# Nanobody design against holo-[acyl-carrier-protein] synthase

Target, holo-[acyl-carrier-protein] synthase from Atribacterota: MKQGILVGVDIVEIERVEKAVERFGDRFLNRLFLEEELSFYRSPGRRREGIAALFCGKEAVKKLFLSKNFLLPWRQVKIEHTSGGKPEVKLSPLVPAFFEEIDISISHSHQFAIAVAIGVEKEGVNNGTG

Starting nanobody, numbered sequentially along the chain: EVQLQASGGGFVQPGGSLRLSCAASGSTGGIITVGWFRQAPGKEREFVSAIRFIFSSDSYYADSVKGRFTISRDNSKNTVYLQMNSLRAEDTATYYCAPDVSPPYSGNYDYWGQGTQVTVSS

Structure prediction before any mutation:
């Protein structure tokens, strides 16, 4: 059996995310993000870009899961960062294990955030390792 | 708190059509995507379709309904619609709509509410 590679991508205007945060406040953020995700962006210089990047990263992963016919809830995916700043994807144990590996890249300008998520599908569950 | 109410089900013959509605009320300012799901007796709930509710209007379909079902939204009414055409007996199920967010502090995603029954039979 050949492993599949699936891709999710999202792009968003940073200002639109910022305006949603201003309009709907902390309730909006708490519906989408975990506290540990928000705490990473407490530095004053890049909070607005950071929140938009986080939004975009989670959306890219969610689109990846939609290709498996699964609507992934916002708080069941977490974007963490290594000590070197590389984003990593962590999933709640409640999420079906469709992928043996998920990787993500996130970038932004002053106006837009973009994220790409790649998932390596698991092989068939009942063969090969018997 | 956000509330989603599914409606529009009924009895229909094979090849017929129905339009389901999902009306959102309450604190809707955190809903990014609304999904339709269905559950037939004795089966697990399965994904049917989803549409992005805010920003863009990207839409998504399960393979089993692609080409037959169309999801849409009317943001002035905070409502999502599922137009179901070319209905088959296999589409018989209770249909639910749900958002892709949890309520704050609950951790529980599943506010399915009462669904709407769709029955496709001769």
């Amino acid at each position: 059996m050949k492993q599949g590679i699936l891709v999710g991508v999202d792009i968003v205007e940073i200002e639109r995310v910022e305006k949603a945060v201003e309009r709907f406040g902390d309730r909006f953020l708490n519906r989408l993000f975990l506290e540990e995700e928000l705490s990473f962006y407490r530095s004053p210089g890049r909070r607005r870009e950071g929140i938009a990047a986080l939004f975009c990263g989670k959306e890219a992963v969610k689109k990846l899961f939609l290709s498996k016919n699964f609507l992934l809830p916002w708080r069941q995916v977490k974007i963490e960062h290594t000590s070197g700043g590389k984003p990593e994807v962590k999933l709640s144990p409640l999420v079906p294990a469709f992928f043996e590996e998920i990787d993500i890249s996130i970038s932004h300008s002053h106006q837009f955030a973009i994220a790409v998520a790649i998932g390596v599908e698991k092989e068939g569950v009942n063969n090969g390792t018997g | 708190e956000v509330q989603l109410q599914a409606s529009g089900g009924g009895f229909v013959q094979p090849g017929g059509s129905l339009r389901l509605s999902c009306a959102a009320s309450g604190s809707t300012g955190g809903i990014i995507t609304v999904g339709w799901f269905r559950q037939a007796p004795g089966k697990e709930r399965e994904f049917v379709s989803a549409i992005r509710f805010i920003f863009s209007s990207d839409s998504y379909y399960a393979d089993s309904v692609k080409g037959r079902f169309t999801i849409s939204r009317d943001n002035s009414k905070n409502t999502v619609y599922l137009q179901m055409n070319s209905l088959r007996a296999e589409d018989t199920a209770t249909y639910y709509c749900a958002p892709d967010v949890s309520p704050p502090y609950s951790g529980n995603y599943d506010y399915w509410g009462q669904g709407t029954q769709v029955t496709v039979s001769s």

All structures and binding effects here were computed rather than measured, and may be mistaken.

## Step 1

With Ser102Gly and Ser106Tyr in CDR3, the modelled interaction got stronger, and both mutations entered the baseline. Gly102 gave up a marginal contact with target Arg31. Tyr106 reached target Pro93, which serine had not, and neighbouring Tyr105 met target Gln76. The added aromatic contacts may have helped.

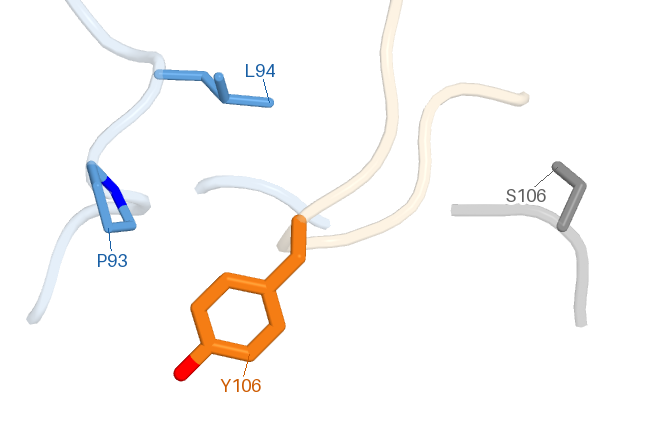
Ser106Tyr near target Pro93 and Leu94, with the old side chain gray, the new one orange and target residues blue. Here and below, any dashes link polar atoms that lie close in one sampled model; the text follows the consensus of the predictions, so the two can differ.

## Step 2

Phe55Ile in CDR2, with Pro103Met and Tyr106Phe in CDR3, outperformed the baseline in silico, and all three were kept. Ile55 retained contact with target Val17, Ala20 and Phe55 but exchanged Arg16 for Phe28, suggesting a better fit among nonpolar helical residues. Met103 lay against target Pro73, as proline had. Phe106 lost target Pro93, so that contact appeared dispensable.

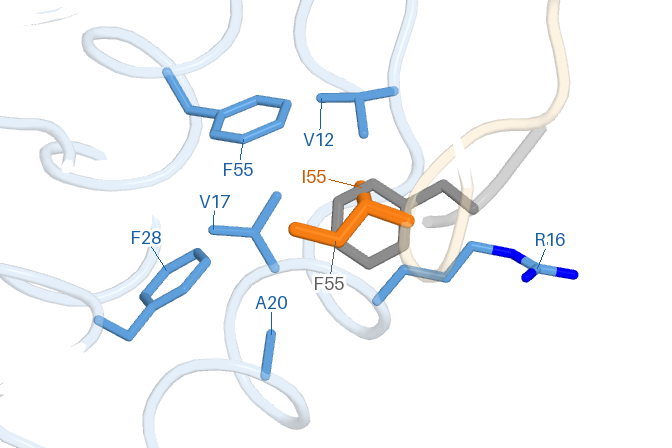
Phe55Ile among target Val12, Arg16, Val17, Ala20, Phe28 and Phe55.

## Step 3

Gly29Gln in CDR1, with Asp100Met and Tyr105Lys in CDR3, made the modelled interaction much weaker, so the baseline stayed. Asp100 had formed a salt bridge with target Lys62 and hydrogen bonds with Trp74. Uncharged Met100 touched target Leu66 and Leu71 and kept a backbone bond to Trp74, but lost the bridge, plausibly a major cost. Gln29 traded a backbone bond to target Arg31 for contact with Phe24, Lys105 contributed no lasting contact, and the nanobody shifted.

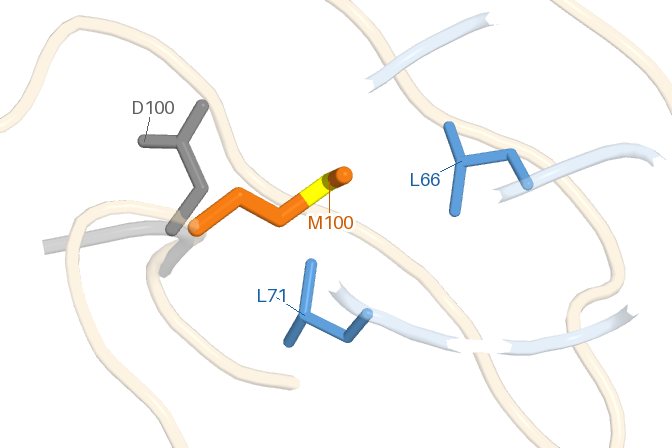
Asp100Met beside target Leu66 and Leu71.

## Step 4

A variant with Ser27Lys and Gly30Leu in CDR1 and Arg52Gly in CDR2 was predicted to bind far more weakly and was dropped. Gly52 erased the salt bridge to target Glu59. Lys27 lost serine's contacts with target Arg27 and Arg31, where a positive charge would probably be unwelcome. Leu30 settled against target Phe24, Phe28 and Arg31, but nearby nanobody residues 29, 31 and 32 lost contacts.

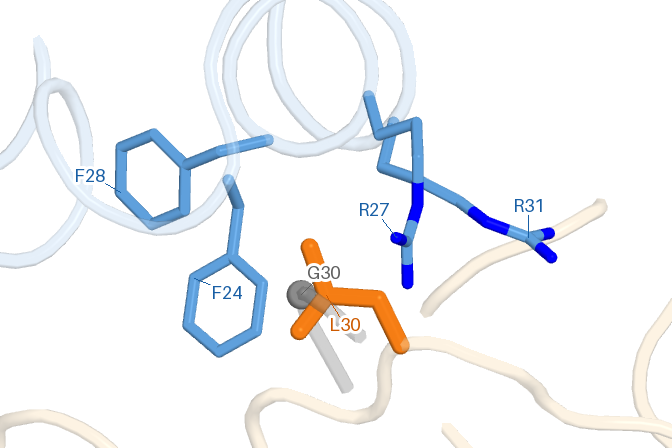
Gly30Leu with target Phe24, Arg27, Phe28 and Arg31.

## Step 5

The CDR1 pair Ile31Asp and Thr33Lys underperformed badly in silico and was discarded. Lys33 formed a salt bridge with target Glu59 but sat near positive Lys62, while Asp31 left target Arg31 and approached negative Glu59. Between them, Ile32 lost its hold on target Phe28, Phe55 and Trp74. Like-charge repulsion and lost hydrophobic contact probably outweighed the new bridge.

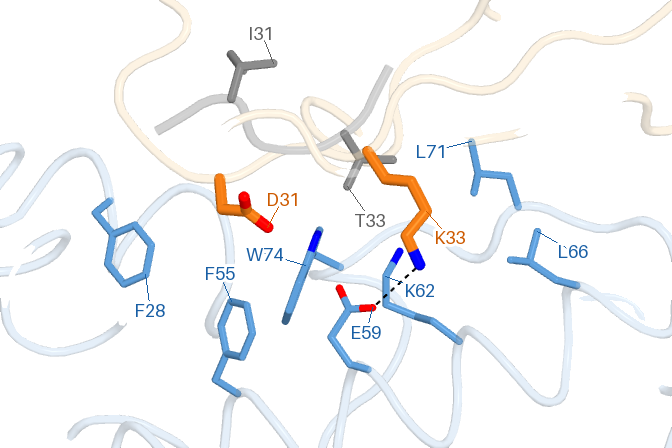
Thr33Lys and Ile31Asp near target Phe55, Glu59, Lys62, Leu71 and Trp74.

## Step 6

Ser27Trp, Ile54Trp and Val101Phe, one in each CDR, weakened the modelled interaction and were not kept. Trp54 exchanged target Phe24 for Arg16, Ala20, Phe28 and Phe55. However, Trp27 lacked serine's backbone hydrogen bond to target Arg31, and Phe101 lost valine's contact with target Trp74. The larger rings seemed to gain surface at the expense of existing fit.

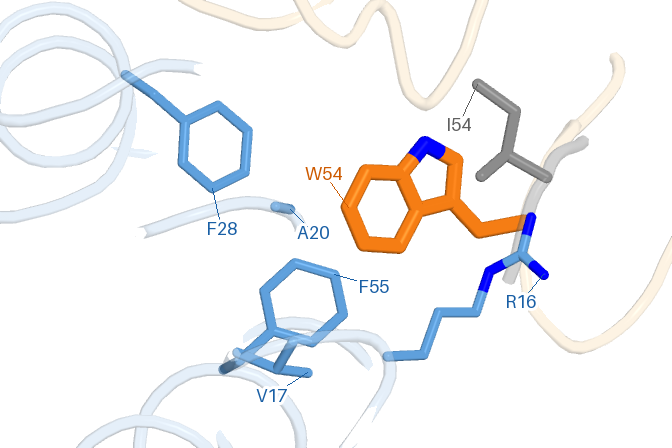
Ile54Trp against target Arg16, Val17, Ala20, Phe28 and Phe55.

## Step 7

Ile55Tyr, Val101Met and Tyr105Gly gave much weaker predicted binding, leaving the baseline unchanged. Tyr55 reached target Val12 and Arg16, adding a backbone hydrogen bond, but left Ala20 and Phe28. Met101 swapped target Trp74 for Leu32, and Gly105 only skimmed the surface. Moving away from those two target aromatics may have been costly.

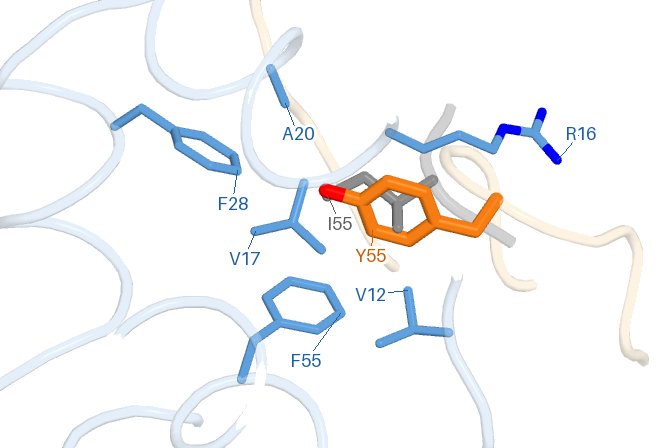
Ile55Tyr among target Val12, Arg16, Val17, Ala20, Phe28 and Phe55.

## Step 8

With Gly29Asp and Ile32Val in CDR1, the design underperformed in silico and was set aside. Asp29 kept the backbone bond to target Arg31 and touched Phe24, but formed no salt bridge. The shorter Val32 held target Phe55 and Trp74 while exchanging Phe28 for Leu32, and nanobody Ile55 lost target Ala20. The hydrophobic patch may have been less well filled.

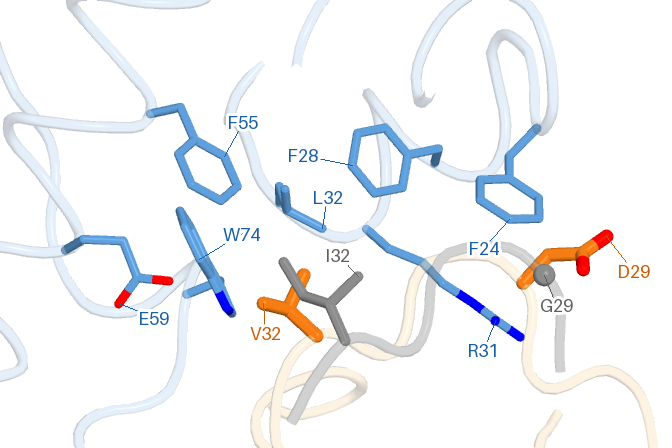
Ile32Val and Gly29Asp near target Phe24, Phe28, Arg31, Leu32, Phe55 and Trp74.

## Step 9

Thr33Ser, Ile55Leu and Tyr105Gln sharply weakened the modelled interaction and were rejected. Leu55, like phenylalanine and tyrosine before it, touched target Arg16 rather than Phe28. It also lost Ala20, and the nanobody moved on the target. Residues 33 and 105 made little contact before or after, so side-chain shape at 55 was a plausible, though not isolated, cause.

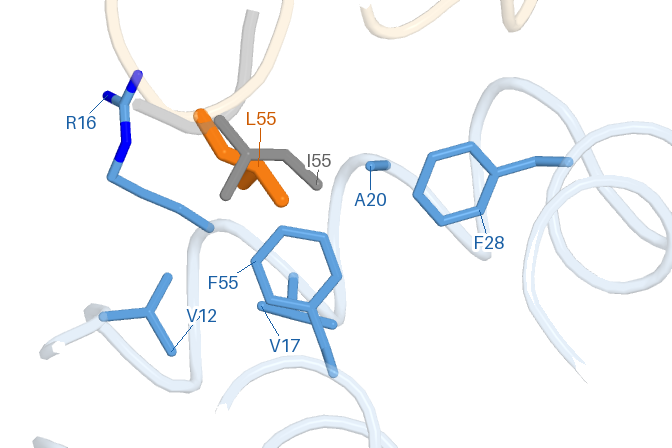
Ile55Leu beside target Val12, Arg16, Val17, Ala20, Phe28 and Phe55.

## Step 10

The CDR3 mutations Asp100Glu and Tyr105Asp were predicted to weaken binding, and the baseline stood. Glu100 preserved the salt bridge to target Lys62 but lost the backbone-to-backbone hydrogen bond with Trp74. Nanobody Ile32 and Val101 also lost that tryptophan, while Asp105 stayed peripheral. The extra methylene may have displaced the loop despite conserving its charge.

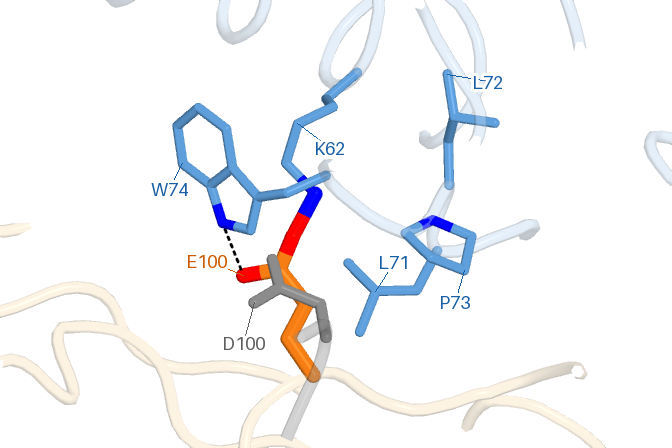
Asp100Glu with target Lys62, Leu71, Leu72, Pro73 and Trp74.

## Step 11

Gly30Met, Ile54Met and Val101Gln left the modelled interaction about the same and were not adopted. Met30 lay across target Phe24, Arg27, Phe28 and Arg31, which glycine had at most grazed. Met54 added target Phe28, and Gln101 added Leu32 while keeping Arg31 and Trp74. These gains may have been offset as nanobody residues 27, 29 and 31 let go of target Arg31.

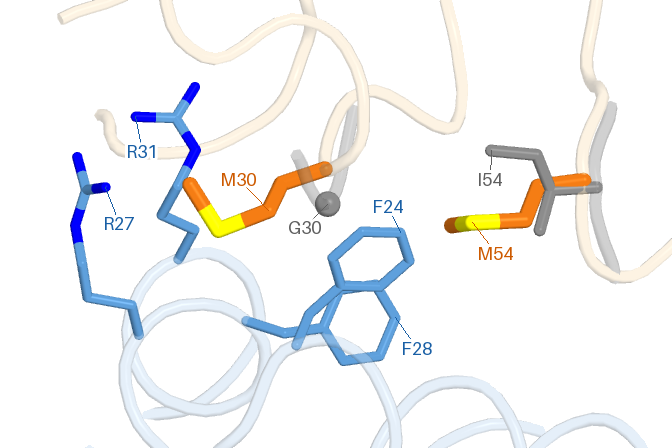
Gly30Met and Ile54Met near target Phe24, Arg27, Phe28 and Arg31.

## Step 12

Thr28Glu and Ile31Arg in CDR1, combined with Asp100Ser, underperformed by a wide margin in silico and were dropped. The nanobody could not be placed reliably, so new contacts could not explain the result. Chemically, serine could not replace the salt bridge to target Lys62, and an arginine was introduced where isoleucine had touched the target's own Arg31.

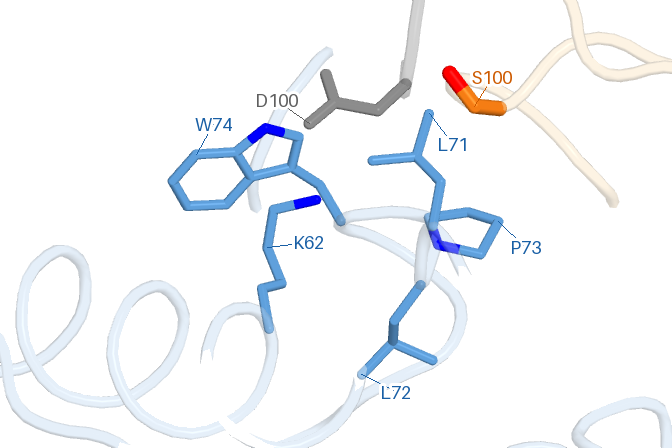
Asp100Ser with target Lys62, Leu71, Leu72, Pro73 and Trp74.

## Step 13

Predicted binding was far weaker with Gly30Leu, Ile55Leu and Tyr105Gln, and none was retained. Leu55 again exchanged target Ala20 and Phe28 for Arg16, and the nanobody repositioned. Leu30 covered target Phe24, Arg27 and Phe28 and made a backbone bond to Arg31, but nanobody Ser27 and Gly29 lost theirs. Gln105 found no partner. Because it accompanied Leu55 in step 9 too, their effects could not be separated.

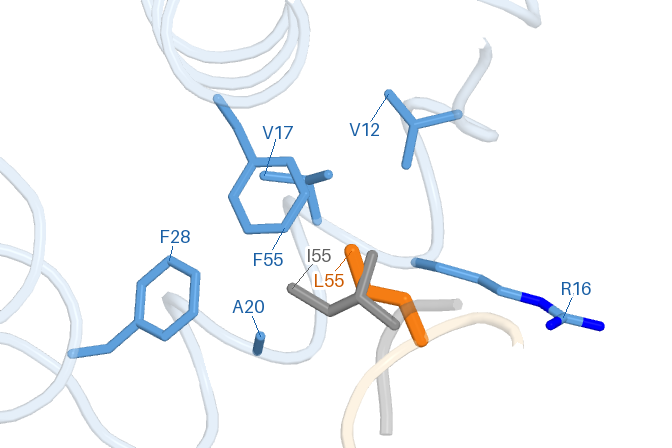
Ile55Leu among target Val12, Arg16, Val17, Ala20, Phe28 and Phe55.

## Step 14

Thr33Asp and Asp100Tyr made the modelled interaction much weaker, so the baseline held. Tyr100 kept only the contact with target Leu71, losing Lys62 and Trp74. Asp33 gained a hydrogen bond to target Trp74 but did not take over the salt bridge. An acid on CDR1 apparently could not stand in for the one on CDR3.

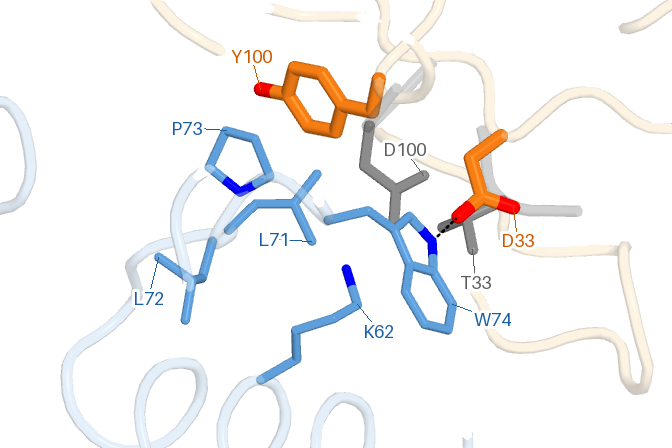
Asp100Tyr and Thr33Asp near target Lys62, Leu71, Pro73 and Trp74.

## Step 15

Gly29Asp, with Ser56Asn and Asp58Glu in CDR2, underperformed severely in silico and was discarded. Asn56 hydrogen-bonded to the backbone of target Ile11. Glu58 formed a salt bridge with target Lys63, which aspartate had only brushed, but also approached Asp10. As in step 8, Asp29 touched target Phe24 while nanobody Ile31 lost target Arg31 and Ile55 lost Ala20. Repulsion and loosened packing may have outweighed the polar gains.

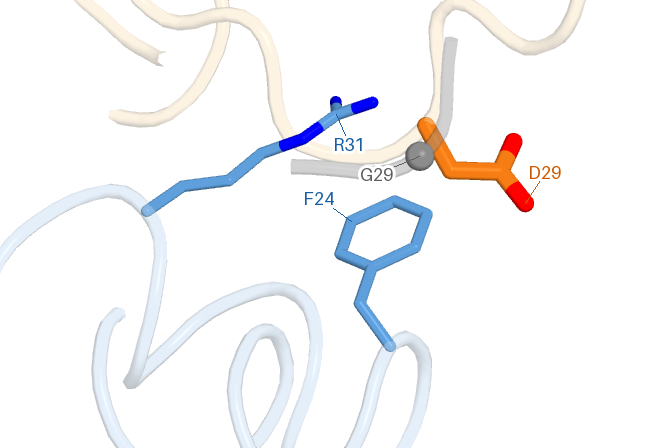
Gly29Asp beside target Phe24 and Arg31.

## Step 16

With Gly35Asp at the end of CDR1 and Asp100Trp, the design was predicted to bind far more weakly and was not kept. No dependable binding arrangement emerged, so the reasons remained speculative. Tryptophan removed the charge that had paired with target Lys62, and Asp35 put a charge where glycine had lain close to nonpolar target Leu71.

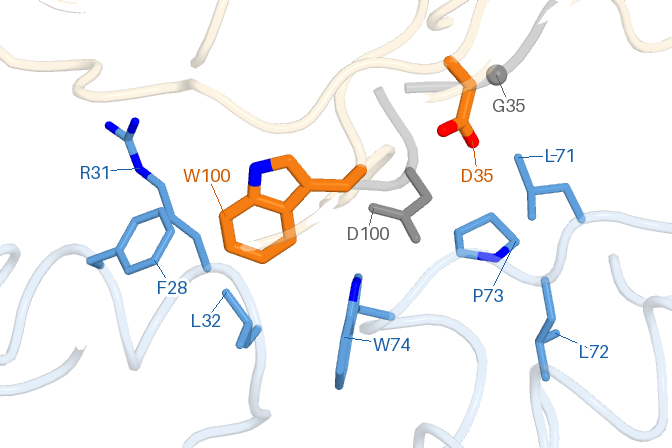
Asp100Trp and Gly35Asp with target Phe28, Arg31, Leu32, Leu71, Pro73 and Trp74.

## What the predictions favored

The best design came from step 2, carrying Phe55Ile, Ser102Gly, Pro103Met and Ser106Phe. It outperformed the start in silico, with a confidently modelled interface.

Final sequence: EVQLQASGGGFVQPGGSLRLSCAASGSTGGIITVGWFRQAPGKEREFVSAIRFIISSDSYYADSVKGRFTISRDNSKNTVYLQMNSLRAEDTATYYCAPDVGMPYFGNYDYWGQGTQVTVSS

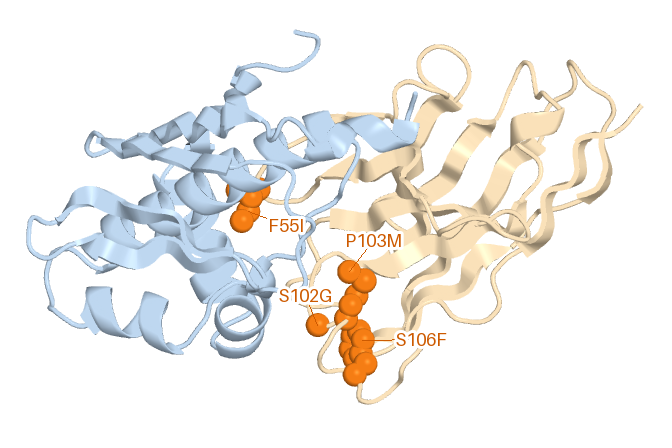
The final complex, with the target pale blue, the nanobody pale orange and side chains that differ from the start as orange spheres.

The predictions favored compact hydrophobic side chains against the target's helices: nanobody Ile55 on Val17, Ala20, Phe28 and Phe55, and Ile32 on Phe28, Phe55 and Trp74. Framework Phe37, Phe47 and Tyr60, never varied, covered the region around target Leu66 and Leu71, while Val101 and Met103 met target Trp74 and Pro73.

The polar anchors were nanobody Asp100, paired with target Lys62 and hydrogen-bonded to Trp74, and Arg52, paired with target Glu59. Every variant replacing either fared worse, though always alongside other mutations. Small residues at 27 and 29 supported backbone bonds to target Arg31. Methionines at 30 and 54 with glutamine at 101 were tolerated together, without benefit.

The predictions argued against new charges in CDR1, large aromatics that displace existing contacts, and assuming that similar residues are interchangeable at 32, 55 or 100. Above all, they favored keeping the isoleucines against target Phe28 and a short acidic side chain between target Lys62 and Trp74.